The binder covers a mostly helical surface on a globin family profile domain-containing protein from Pseudoalteromonas. Aromatic and other nonpolar side chains form the middle of this patch, with charged groups around them.

Target sequence: MGINTFEKQLLLNSLTIIKPNFHCFSYTFQMHVKRESLDMLCLSSSKINEKTYILYCVLERIVMHLDDLRTVTPFIKHYANNLSNMGMSYEDTDILCNSFLATLKIHLKGCYSPKLENVWQQAISIFRSIVTGYLFNTSNIVHLNDFINKQQINQF

Starting design, an 86-residue minibinder: MTVEEALEIVEEILEELEEIDPSDVIGIWALMFDNMDAVVAADPELDDIIDFLEEIKNEKGMEQAQEMIEILEDYKEIQEERRRER

From binder helix 2, W29 and F33 reach the target's Y53, I54, C57 and F75, while D34 and D37 pair with the target's K19 and R61. From helix 4, I71, Y75 and I78 gather around the target's P74, flanked by polar contacts. All structures and outcomes here are computational predictions, judged at the interface, rather than measurements. Each trial starts from the working design, the best one so far.

## Trial 1: L14K/K60R

L14K/K60R outperforms the starting design in silico and becomes the working design. Neither position, in helices 1 and 3, keeps contact with the target. Elsewhere, binder M36 gains contact with target R61, while binder F33 loses its backbone hydrogen bond to that arginine and binder E63 its salt bridge to target K47. These shifts do not explain the gain.

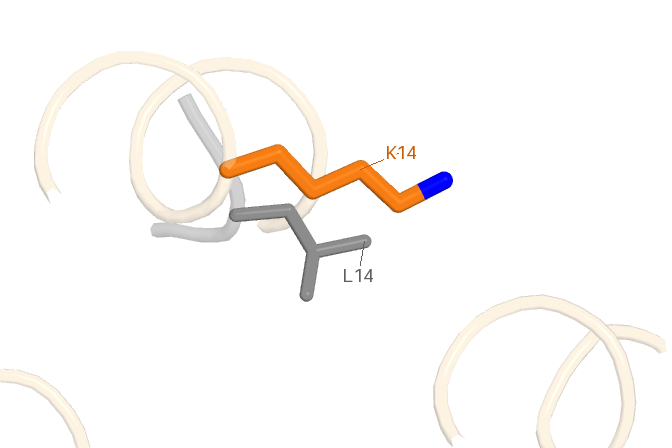
L14K, with the old side chain gray and the new one orange; target residues, blue in close-ups, are too distant to appear here. Only one of the repeated predictions is pictured each time, with dashes for its possible hydrogen bonds; only those that persist from model to model count as bonds in the text.

## Trial 2: D37N/D74E

With D37N/D74E, the modelled interaction gets much weaker, and the pair is dropped. Neutral asparagine loses the aspartate's salt bridge to target R61. The longer glutamate still rests on target P74 but no longer pairs with K77, and binder W29 parts from target E50 and Y53. Lost charge pairing is a likely cause, though neither replacement is tested alone.

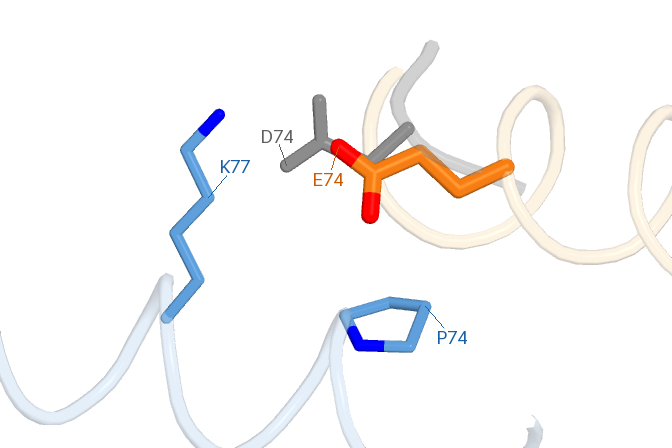
D74E beside the target's P74 and K77.

## Trial 3: N58E

N58E is predicted to be neutral and is not kept. This helix 3 position has no lasting target contact as either amide or acid, so the added charge probably has little to act on.

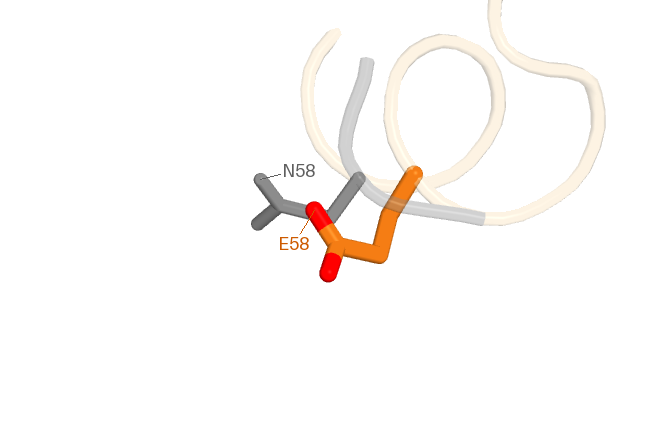
N58E, with no target residue near enough to draw.

## Trial 4: D37I/R82Q

D37I/R82Q ranks far lower than the working design. Isoleucine touches target H65 but cannot form the salt bridge to R61. Glutamine, in helix 4, gives up the bridge to target D68 and only grazes R70. The binder shifts, separating its D34 from target K19 and its E85 from target R70. Any relief from removing a positive charge near that arginine seems outweighed.

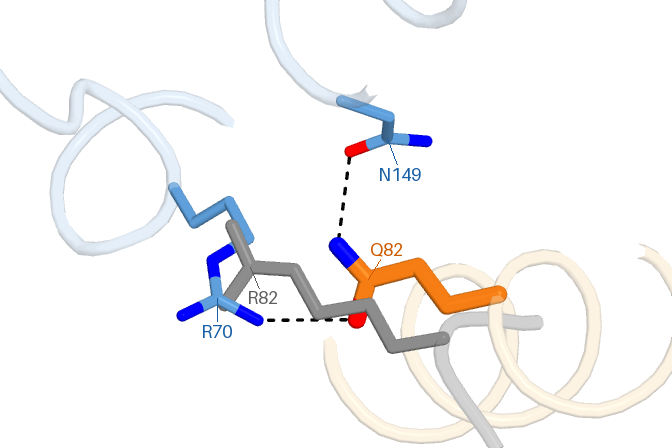
R82Q near the target's R70 and N149, with the old binder laid onto the new pose.

## Trial 5: I71T

I71T is predicted to be strongly deleterious. The binder's isoleucine nestles against target P74, F75 and H78, whereas the threonine variant cannot be placed reliably, so its contacts are unknown. A smaller side chain bearing a hydroxyl plausibly suits these rings poorly, since burying a polar group without a partner is costly.

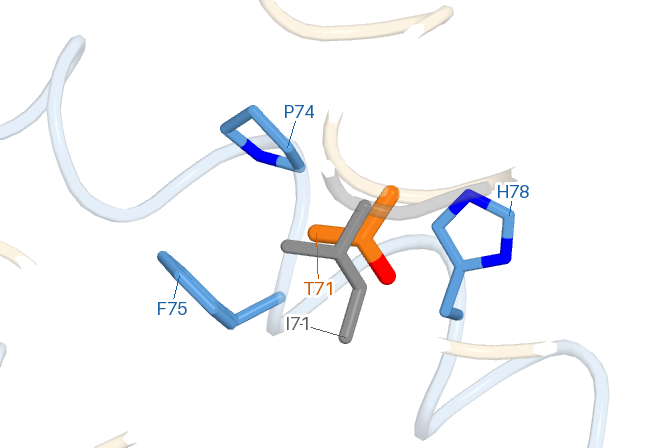
I71T with the target's P74, F75 and H78.

## Trial 6: V25A

V25A is predicted to strengthen binding and is carried forward. Both side chains lie against target E50 from helix 2, and no other contact changes. A lone methyl group may fit more comfortably beside the glutamate than branched valine does, but the contacts do not establish why.

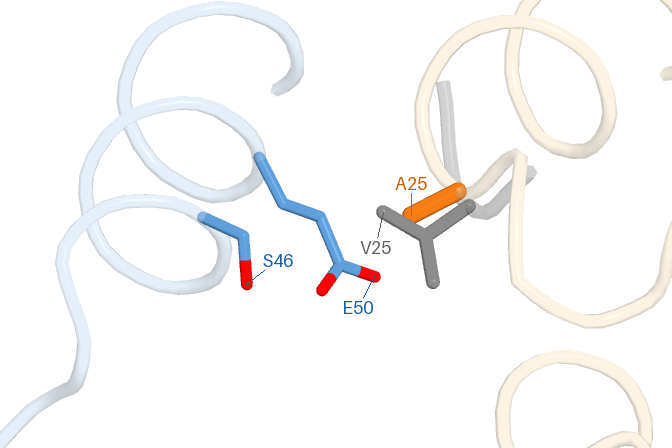
V25A next to the target's S46 and E50.

## Trial 7: A25V/A30E/I71V

A25V/A30E/I71V underperforms in silico by a wide margin. Each position keeps its neighbours, although binder Q64 loses its hydrogen bond to target E50. Any of the replacements could contribute: A25V reverses the previous gain, A30E puts a charge against target Y53, and I71V removes a carbon beside target P74, F75 and H78.

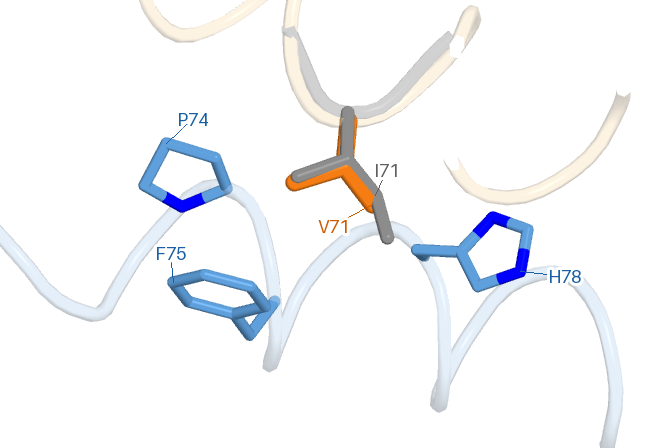
I71V among the target's P74, F75 and H78.

## Trial 8: D37E

D37E is predicted to weaken binding greatly, so aspartate stays. Glutamate only brushes target R61 and M64, and the salt bridge disappears. Binder W29 also loses target E50, and binder F33 loses target I54. Because the charge is unchanged, this single replacement points to geometry: an extra methylene appears enough to unsettle helix 2 on the target.

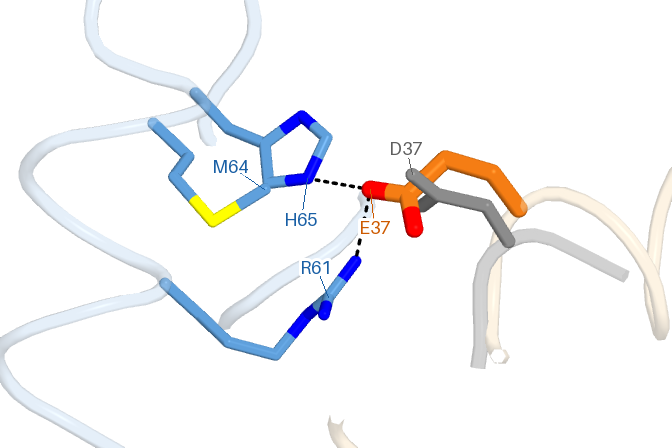
D37E with the target's R61, M64 and H65.

## Trial 9: A25N/I26V/D37P

A25N/I26V/D37P ranks far lower and is set aside. Asparagine adds a hydrogen bond to target S46, valine keeps target Y53 but loses N49, and proline trades the bridge to target R61 for contact with F75. Binder M36 and Q64 lose their partners too. Proline lacks a backbone amide hydrogen and may distort helix 2, although its share of the loss is not isolated.

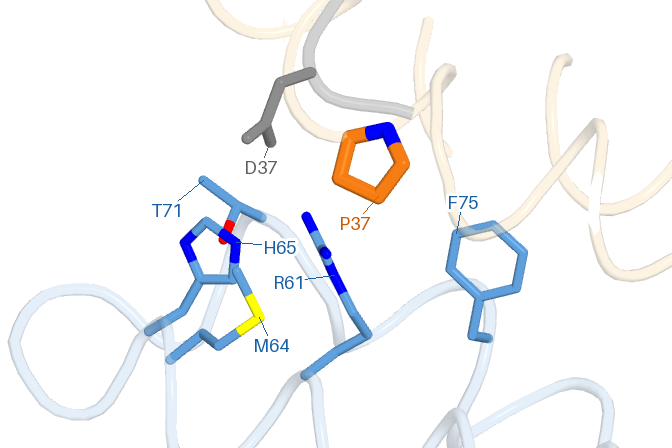
D37P near the target's R61, M64, H65, T71 and F75.

## Trial 10: V3K/M36F/Q79L

With V3K/M36F/Q79L, the modelled interaction gets stronger, and all three enter the working design. Only position 36 steadily meets the target, at R61 and F75 both before and after. A phenyl ring offers a flat face to arginine and aromatic neighbours, making M36F a plausible contributor, but indirect effects of the other replacements cannot be excluded. Binder F33 meanwhile loses touch with target I54.

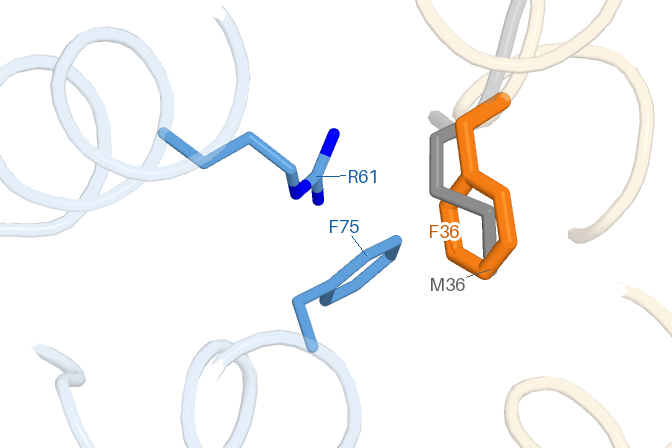
M36F beside the target's R61 and F75.

## Trial 11: E63D

E63D ranks about level with the working design, which is retained. The shorter acid in helix 4 loses the salt bridge to target K47, suggesting that this pair contributes little. Salt bridges exposed to water often do.

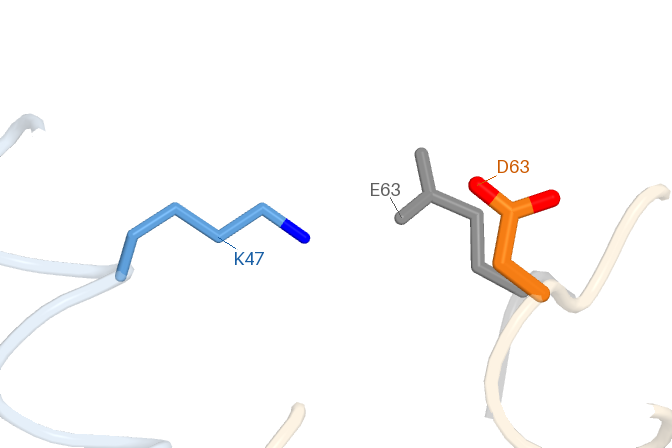
E63D and the target's K47.

## Trial 12: F33L/E81Y

F33L/E81Y is predicted to be highly deleterious. Leucine keeps target C57 and F75 but misses R61, and binder Y75 loses target F75. The new tyrosine leaves a glancing contact with target R70 for V142, while nearby helix 4 residues pick up target I141 and V142. These additions may fail to compensate for the missing central ring, though the tyrosine could itself be costly.

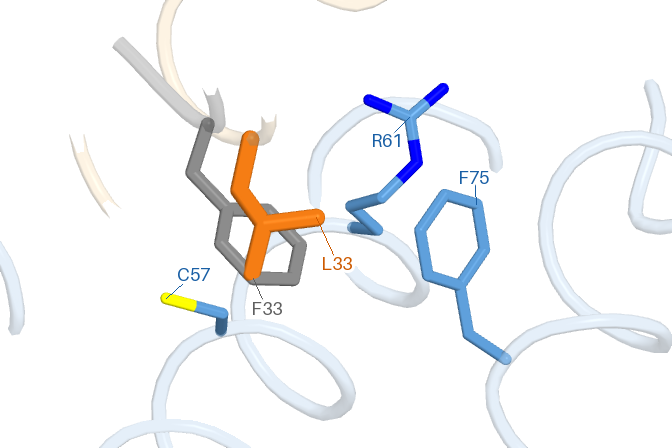
F33L with the target's C57, R61 and F75.

## Trial 13: D34E/Q64M

D34E/Q64M underperforms the working design in silico. Glutamate loses the salt bridge to target K19 and only skims Y53, while methionine cannot reproduce glutamine's hydrogen bond to target E50. Binder W29 also leaves target E50, and binder F36 leaves target R61. The lost polar pairing offers a reasonable explanation, without singling out either replacement.

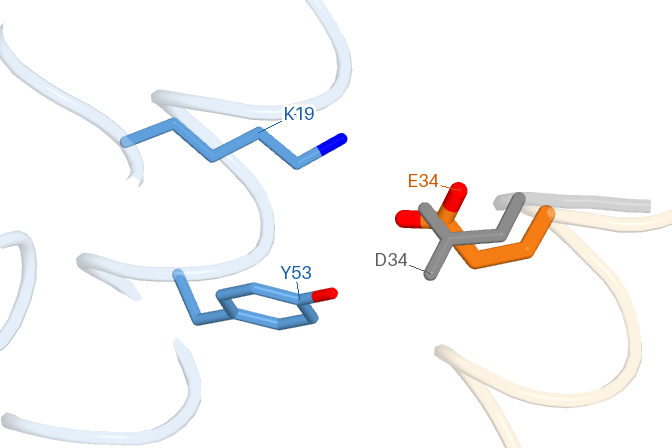
D34E near the target's K19 and Y53.

## Trial 14: I50L/E63S/E85R

I50L/E63S/E85R leaves the modelled interaction essentially unchanged and is not adopted. Binder position 50, in helix 3, stays off the interface. Serine loses the bridge to target K47, which again seems dispensable. Reversing the charge at position 85 breaks its bridge to target R70, but binder E81 takes over that partner and binder R82 no longer sits close to it, perhaps offsetting the loss.

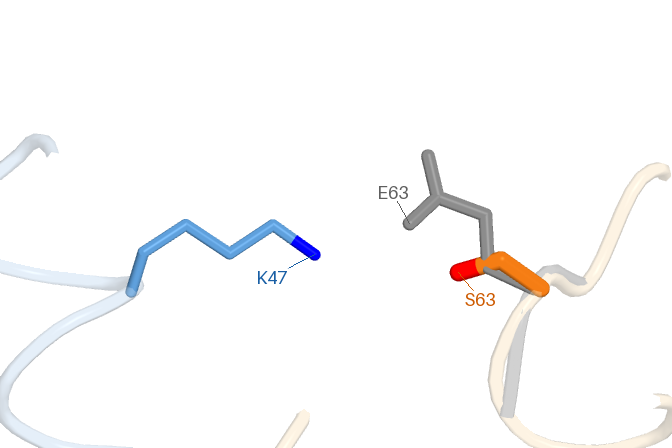
E63S beside the target's K47.

## Trial 15: W29L/E70N/I71T

W29L/E70N/I71T ranks far lower and is discarded. The prediction yields no dependable arrangement of the complex. Leucine lacks the indole that covered target Y53 and I54 and hydrogen bonded to E50, while binder E70 had only marginal contact with target H78. Since I71T alone already gave a large predicted loss, this trial cannot establish the tryptophan's importance.

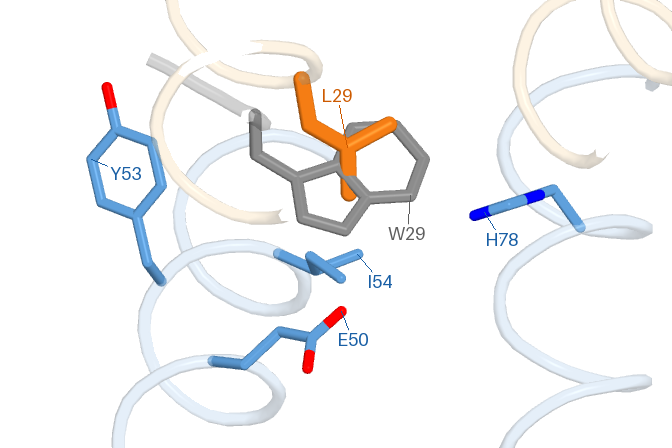
W29L with the target's E50, Y53, I54 and H78.

## What the predictions favor

The best design overall comes from trial 10 and carries V3K/L14K/V25A/M36F/K60R/Q79L. It ranks far higher than the start, and its interface is predicted with confidence.

Final sequence: MTKEEALEIVEEIKEELEEIDPSDAIGIWALMFDNFDAVVAADPELDDIIDFLEEIKNERGMEQAQEMIEILEDYKEILEERRRER

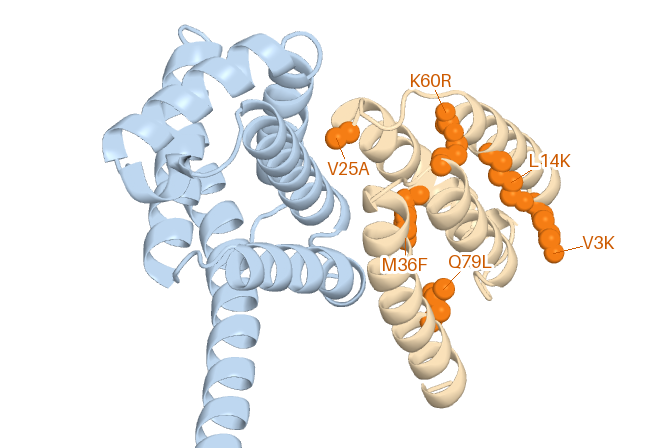
The final complex, with the target pale blue, the binder pale orange and side chains that differ from the start as orange spheres.

The predictions favor a broad nonpolar centre built from binder helices 2 and 4. Aromatic W29 covers target Y53 and I54, and F33 and F36 meet target R61 and F75, although none of these rings is tested alone. Binder position 71 favors hydrophobic isoleucine over threonine against target P74, F75 and H78, while position 25 does better with small alanine than with valine.

Around this centre, reach appears to matter as well as charge. Aspartate is favored at binder position 37: every variant replacing it ranks far lower, even with glutamate, though its bridge to target R61 is not among the final model's contacts. Combined replacements give less direct support for keeping binder D34, Q64, D74 and R82, paired respectively with target K19, E50, K77 and D68. Binder positions 58 and 63 look tolerant, as may 85 when another acid can meet target R70. The predictions most clearly argue against a small polar residue at binder position 71 and against lengthening or removing the acid at position 37.